The target is the protein component of bacterial ribonuclease P: MRADVAAFCLKVWSATTPATPGRDRRLPRARILRRRPEFLAIRLKGGTQSGTQLKLNWRKQPRQDRRMAIVVPKACGNAVVRNRIKRWVREGWRNLQSDLVVGSDSVWIARPSAGKAGSEILRKEMIRLYQRAGLWLGGS

The starting binder is a nanobody of 113 residues: DVQLQASGGGSVQAGGSLRLSCVASQNILRFYVIGWYRQVPGSQRERVALIDEFGITIAGSVEGRFTISRDNAKNSIYLQMNNLKPEDSAVYYCRALGRGNYWGQGTQVTVSS

Backbone model:
């Protein structure tokens, strides 16, 4: 069984840290990891953190934004279930992205149990895994 | 373990300036996000200003008034606080975040109107 990275069309939500301090913190439009080599570098050479519902591969880059991708394997359920997981992860990430270390790239991979977890559990797990990775800028 | 020592707090009138210093016990510069947080009693610590190898991040509430800098030779970071306001009163902590999560002891800043 082969993981087909191209079949999981990547969507990147980024929070660009302003080049000038104090600038608008509105959530920017989603940015997509559009290059397979960047995606593979994160998967092969990045850090890894694993939880019950999600797995995180991550890497710091010399960039002024934060990017993410979400991979939901077919084992997680049918298209309805998989799209729901994608939505929960993207929205959770959108709301927490200003608390991430600048220049972080994240590949989130859903585990089969994610479909029954709900958005709050997934958001809390993303925060916990970012804390373990040393990427969480929140005050804890 | 990395130890962080913060200093430079004190009392000033509104409009005044203070400079905080944080000295690290080890060279922490390449792999850590380093900076300042502040805490008012009853609240979580909030970010004020951070610096890493890619740049500086500063909170909107202090933009244009506070400046973060570092001196690599002295393993130190600094927070220059200008045009201080009463709402800037808090305990200020330095932090180093990377392979570990290290906090300095706090230094009190009090701004009277």
């Amino acid at each position: 069984m082969r993981a087909d990275v191209a079949a999981f069309c990547l969507k990147v939500w980024s929070a660009t840290t302003p080049a000038t301090p104090g600038r608008d913190r509105r959530l920017p439009r989603a940015r997509i990891l559009r290059r397979r080599p960047e995606f593979l570098a994160i998967r092969l050479k990045g850090g890894t953190q694993s939880g019950t519902q999600l797995k995180l591969n991550w890497r710091k880059q010399p960039r002024q934004d934060r990017r993410m991708a979400i991979v939901v394997p077919k084992a997680c359920g049918n298209a309805v279930v998989r799209n729901r997981i994608k939505r929960w992860v993207r929205e959770g990430w959108r709301n927490l992205q200003s608390d991430l270390v600048v220049g972080s790239d994240s590949v989130w991979i859903a585990r089969p149990s994610a479909g029954k977890a709900g958005s709050e559990i997934l958001r809390k797990e993303m925060i916990r895994l970012y804390q373990r990775a040393g990427l969480w800028l929140g005050g804890s | 373990d990395v130890q962080l020592q913060a200093s430079g707090g004190g009392s000033v009138q509104a409009g005044g300036s203070l400079r905080l210093s944080c000295v690290a016990s080890q060279n922490i510069l390449r792999f850590y996000v380093i900076g300042w947080y502040r805490q008012v009693p009853g609240s979580q610590r909030e970010r004020v200003a951070l610096i890493d190898e890619f740049g500086i991040t500063i909170a909107g509430s202090v933009e244009g008034r506070f400046t973060i800098s570092r001196d690599n030779a002295k393993n130190s970071i600094y927070l220059q606080m200008n045009n201080l306001k009463p709402e800037d009163s808090a305990v200020y902590y330095c932090r180093a975040l990377g392979r570990g999560n290290y906090w300095g002891q706090g230094t009190q800043v009090t701004v009277s109107s």

Residues are numbered sequentially along each chain, not by an antibody scheme. The site is mostly loops. Binder Tyr37, Arg95 and Asn101 hydrogen-bond to the backbone of the target's C-terminal tail, between Leu137 and Ser140. Binder Arg47 forms a salt bridge with target Asp99, and binder Phe54 rests on target Pro62. Every structure and every change in binding here comes from computation, not from measurement.

We begin with G100Y, at a CDR3 glycine that has no lasting contact with the target. Does it improve predicted binding?

Result: No, it makes predicted binding far worse. The variant cannot be placed on the target with confidence. Glycine may allow a loop shape that this design needs, but the contacts offer no explanation.

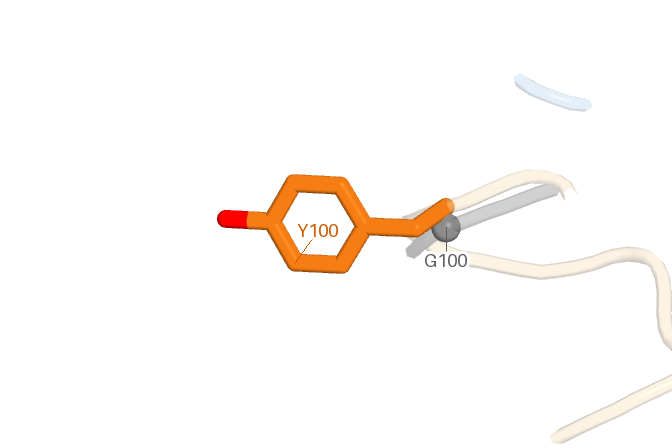
The G100Y position, with no target residue near enough to draw; close-ups show the old side chain in gray, the new one in orange and target residues in blue. Dashes in these pictures mark polar contacts in a single prediction; the text counts only contacts that most of the models share.

In CDR2, binder Phe54 lies against target Pro62 and makes a backbone hydrogen bond with Gln64. Would F54L be a gain or a loss?

Result: A large predicted loss, with no reliable model of the complex. Leucine is still hydrophobic, which suggests that the broad, flat ring matters, as it often does against proline.

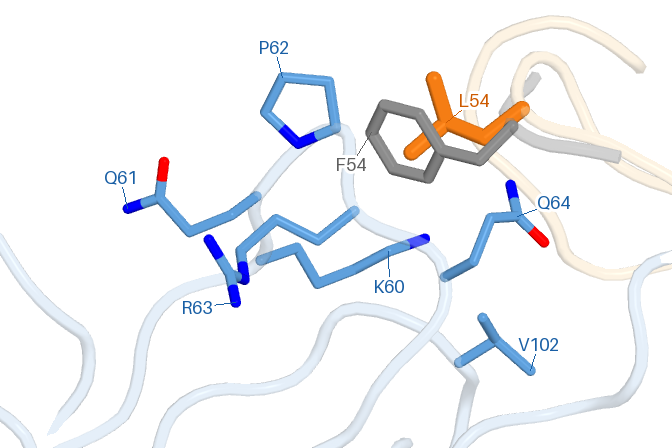
F54L beside the target stretch from Lys60 to Gln64, and Val102.

Binder Val33, in CDR1, touches target Val101. Does the V33M variant retain less affinity than the best design so far?

Result: Yes, it is predicted to retain far less, and no clear binding arrangement emerges. Methionine may be too long for a space that suits a compact, branched valine.

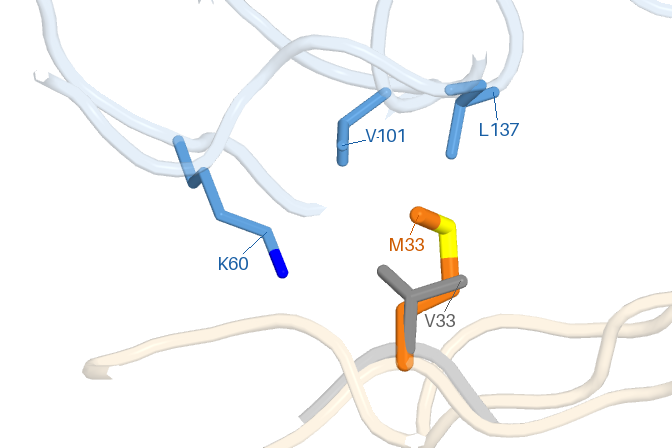
V33M with target Lys60, Val101 and Leu137.

Binder Ile58, in CDR2, makes no consistent contact. What would you predict for complex formation with I58H?

Result: Complex formation is predicted to be favoured, and I58H is carried forward. Histidine makes no consistent contact either, but the binder shifts. Its Arg45 gains a hydrogen bond to the backbone of target Gly139, while its Val33 leaves target Val101. The benefit therefore seems indirect.

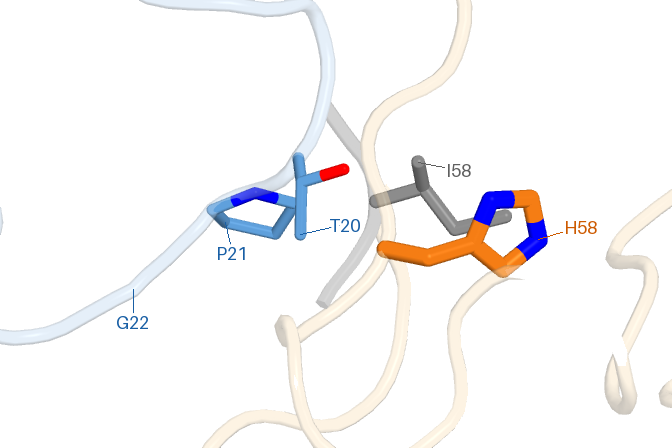
I58H near target Thr20, Pro21 and Gly22.

Binder Phe54 now lies against target Pro62, Arg63, Gln64 and Val102. Binder His58 has no regular partner, and Leu97 in CDR3 rests on target Gly134. Does F54I/H58R/L97M improve binding?

Result: No, predicted binding is far worse, and the complex cannot be modelled reliably. Losing the ring at position 54 is a plausible cause, given F54L, but this step cannot separate the three replacements.

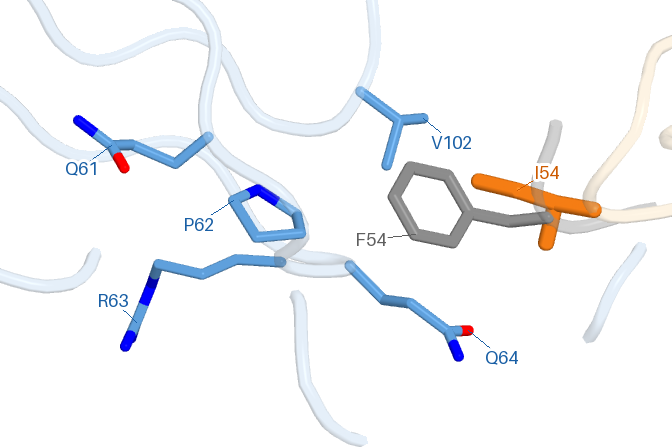
F54I with target Gln61, Pro62, Arg63, Gln64 and Val102.

Take binder Leu97 alone, still resting on target Gly134. Would L97H be a gain or a loss?

Result: A large loss in predicted binding, leaving no trustworthy placement. Glycine has no side chain, so a neighbour can lie directly against its backbone. Leucine probably fits there better than a rigid, polar histidine ring.

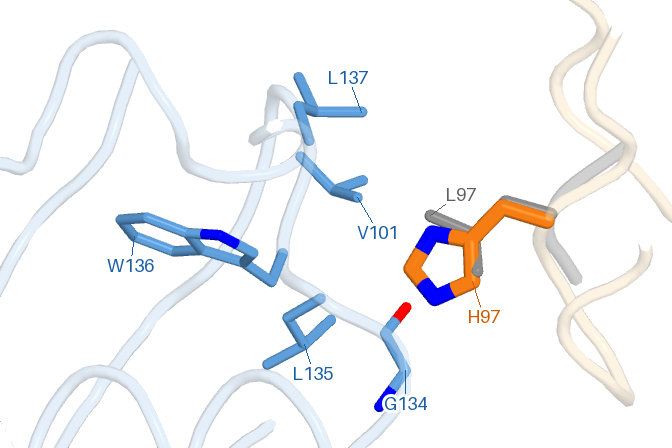
L97H with target Val101 and the stretch from Gly134 to Leu137.

In the best design so far, Asn101 of CDR3 only brushes target Ser140. Does the N101L variant retain less affinity?

Result: Yes, far less by prediction, and its position on the target is uncertain. So light a contact hardly explains this. Leucine is close to asparagine in size, so the loss of the polar amide may be what matters.

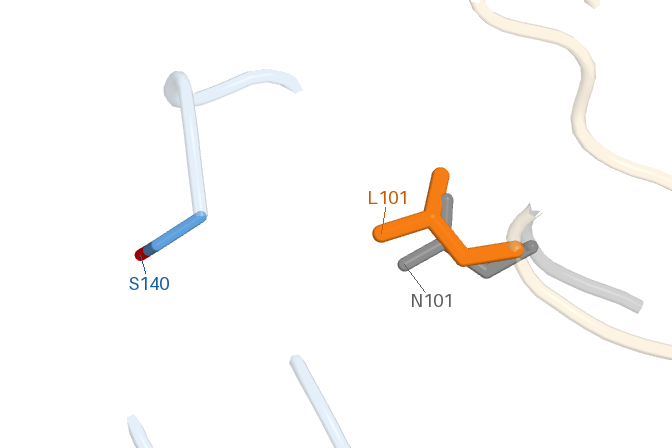
N101L beside target Ser140.

Binder Thr57, in CDR2, has no stable partner on the target. What do you expect T57N to do to complex formation?

Result: Complex formation is predicted to be strongly disfavoured, with no dependable bound structure. The contacts do not say why. Threonine's branched side chain favours an extended backbone, so it may help hold CDR2 in shape.

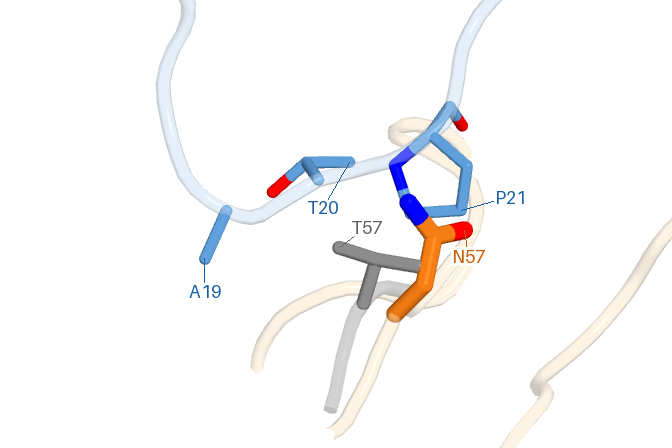
T57N near target Ala19, Thr20 and Pro21.

Binder Gly98, in CDR3, also lacks a lasting contact. Does G98F improve binding to the target?

Result: Yes, predicted binding improves, and G98F joins I58H. Phenylalanine finds no regular partner itself, but the binder moves, bringing its Tyr32 against target Trp58, Lys60 and Leu135. Binder Arg45 loses its hydrogen bond to target Gly139, and binder Leu50 leaves target Leu137. Perhaps the replacement reshapes CDR3 in a way that lets CDR1 engage.

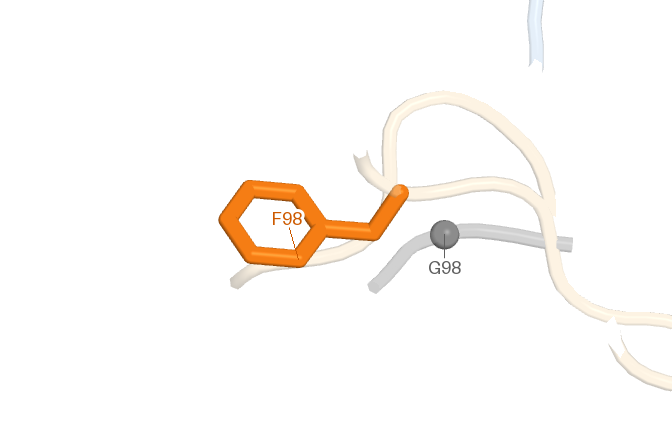
G98F, with no target residue close enough to be drawn.

Binder Glu53 now forms a salt bridge with target Lys60. Binder Arg95 hydrogen-bonds to the backbone of target Trp136, Leu137, Gly138 and Ser140, and binder Gly100 grazes target Arg132 to Gly134. Would E53Y/R95K/G100L be a gain or a loss?

Result: A large predicted loss, without a convincing complex. Tyrosine cannot keep the salt bridge, and lysine keeps arginine's charge but lacks its broad array of hydrogen-bond donors. Either could be responsible, as could the leucine at position 100.

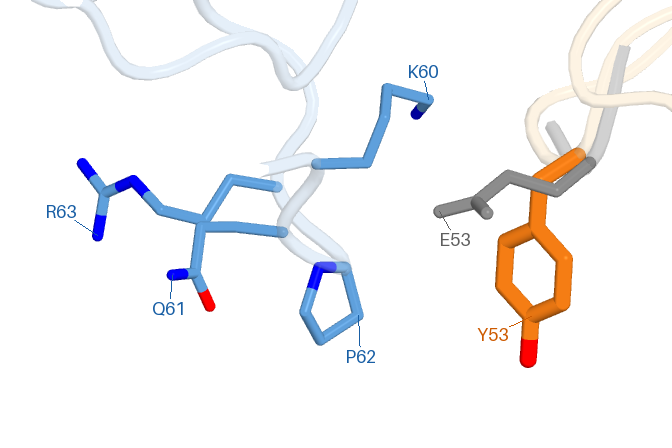
E53Y with target Lys60, Gln61, Pro62 and Arg63.

With Phe98 in place, binder Asn101 hydrogen-bonds to the backbone of target Ser140. In this setting, does N101L retain less affinity than the best design so far?

Result: Yes, predicted affinity again falls sharply, and no reliable placement is found. Leucine's side chain cannot hydrogen-bond. Yet it also fares badly where this bond is absent, which suggests a broader need for polarity here.

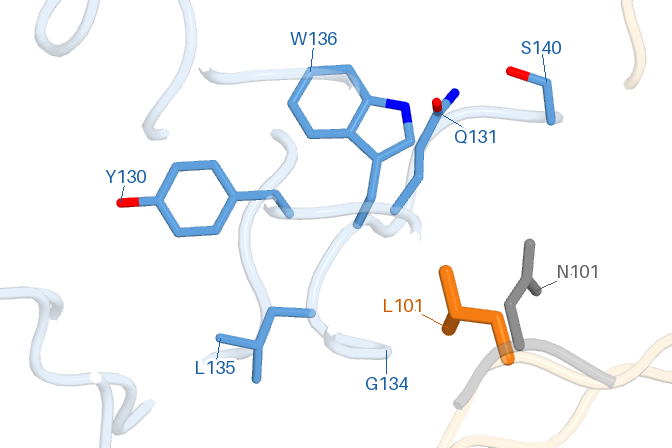
N101L with target residues including Gln131, Gly134, Trp136 and Ser140.

Binder Val33 now sits against target Val101 and Leu137, binder Thr57 skims target Pro18, and Arg99 of CDR3 lies on target Trp58. How would V33L/T57Y/R99N affect complex formation?

Result: It is predicted to be strongly disfavoured, and the binder has no well-defined position. Leucine may crowd position 33, tyrosine may disturb CDR2, and asparagine lacks arginine's reach across an aromatic ring. We cannot tell which matters most.

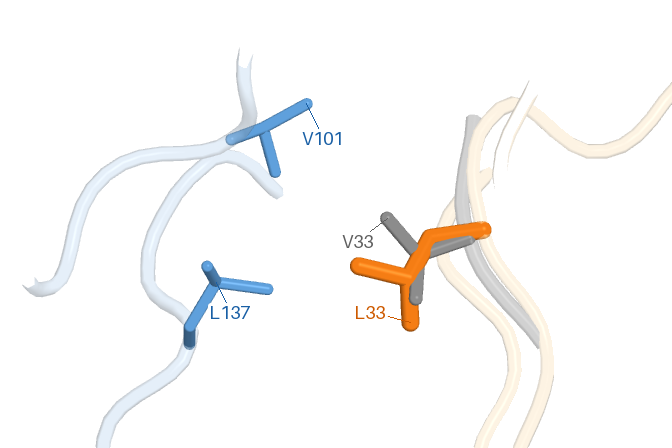
V33L with target Val101 and Leu137.

Binder Tyr32, in CDR1, contacts target Trp58, Lys60 and Leu135. Ile56, in CDR2, has no regular partner, and binder Asn101 still bonds to the backbone of target Ser140. Does Y32W/I56N/N101Q improve binding?

Result: Yes, binding is predicted to improve, and all three replacements are kept. The larger Trp32 holds the tyrosine's partners and adds target Gly134. Binder Asn56 hydrogen-bonds to target Gln64, while binder Gln101 only grazes target Gln131 and Gly134.

The binder also shifts. Its Gly100 gains a backbone-to-backbone hydrogen bond with target Ala133, its Arg47 leaves target Leu137, and its Arg95 loses its bonds to target Leu137 and Ser140. Wider aromatic packing and the new hydrogen bonds plausibly outweigh these losses, but no single replacement can take the credit.

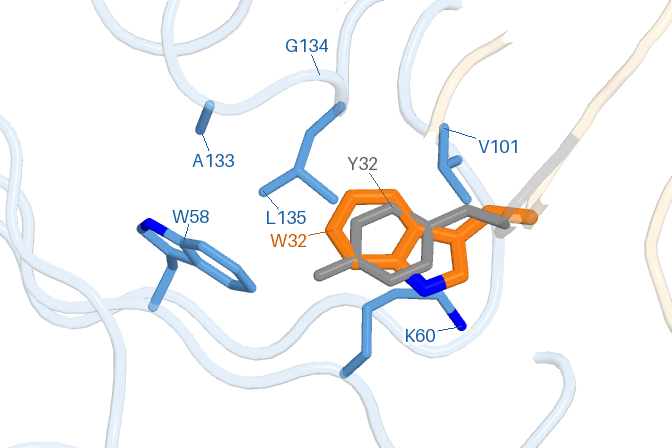
Y32W with target residues including Trp58, Lys60, Gly134 and Leu135.

Now that the backbone of binder Gly100 bonds to that of target Ala133, would G100Y be a gain or a loss?

Result: Neither one. Predicted binding is about the same, so glycine stays. Tyrosine loses that bond and only skims target Arg132, Ala133 and Gly134, while binder Trp32 gains contact with target Val101, perhaps in compensation. Compare the first step: what a replacement costs depends on the design around it.

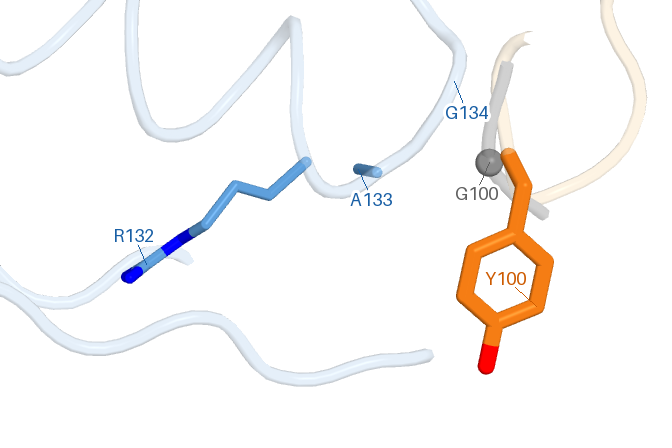
G100Y beside target Arg132, Ala133 and Gly134.

Binder His58 still has no lasting contact, and H58I would restore the starting residue. Does this variant retain less affinity than the best design so far?

Result: No, it is predicted to hold more, and isoleucine is kept. It makes a faint contact with target Leu137, chemically suitable but too slight to explain much. The preference at this position has reversed, possibly because the intervening replacements have changed how the binder sits.

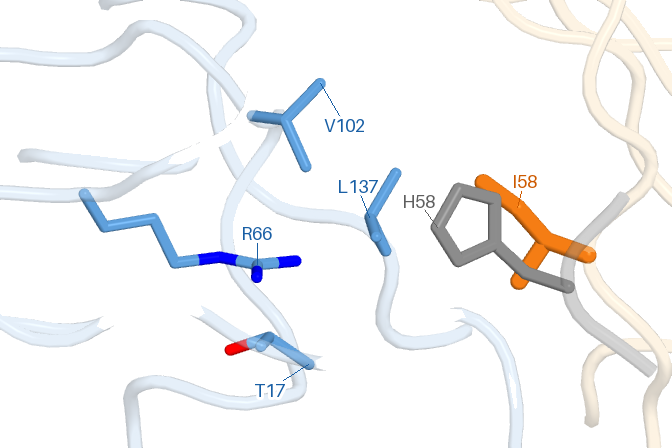
H58I with target Thr17, Arg66, Val102 and Leu137.

Binder Val33 remains against target Val101 and Leu137. What would you predict for complex formation with V33W?

Result: It is predicted to be strongly disfavoured, with no credible bound arrangement. Tryptophan is probably too bulky. That reading also fits methionine and leucine here, although leucine is tried only alongside other replacements.

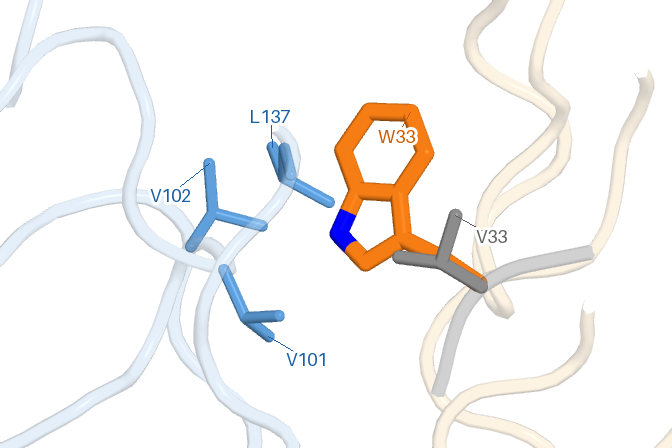
V33W with target Val101, Val102 and Leu137.

The best design overall carries Y32W/I56N/G98F/N101Q, with position 58 back at isoleucine. It is predicted to bind far better than the starting nanobody, and its interface is modelled with confidence. Its sequence is: DVQLQASGGGSVQAGGSLRLSCVASQNILRFWVIGWYRQVPGSQRERVALIDEFGNTIAGSVEGRFTISRDNAKNSIYLQMNNLKPEDSAVYYCRALFRGQYWGQGTQVTVSS

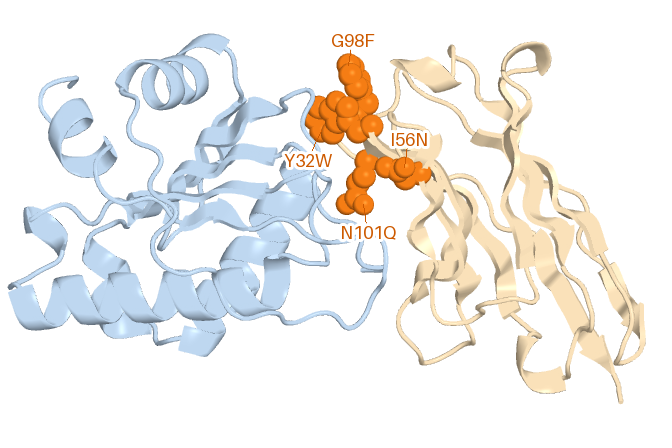
The whole final complex, with the target in pale blue, the binder in pale orange and the side chains that differ from the start as orange spheres.

So what does this target want from a binder? The predictions favour a grip on its C-terminal tail, where the backbone offers hydrogen bonds. Binder Tyr37 bonds to target Leu137, Arg95 to target Trp136 and Gly138, and the backbone of Gly100 to target Ala133. Around these bonds, binder Leu50 covers target Leu137, Leu97 covers target Gly134, and Arg45 and Trp103 lie against target Gly139.

Beside the tail, they favour aromatic rings at binder position 32, against target Trp58 and Lys60, and at position 54, against the target's Pro62 loop. A small valine at position 33 suits target Val101 and Leu137. Binder Arg47 and Glu53 complement the charges of target Asp99 and Lys60, while binder Asn56 offers an amide to target Gln64 and binder Arg99 lies on target Trp58. Phenylalanine at binder position 98 appears to help indirectly, and both amides tried at position 101 are accommodated.

The predictions argue against enlarging the binder's Val33, removing its ring at 54, or placing asparagine at 57, histidine at 97 or leucine at 101. At binder positions 58 and 100, they favour judging a replacement afresh whenever the rest of the interface moves.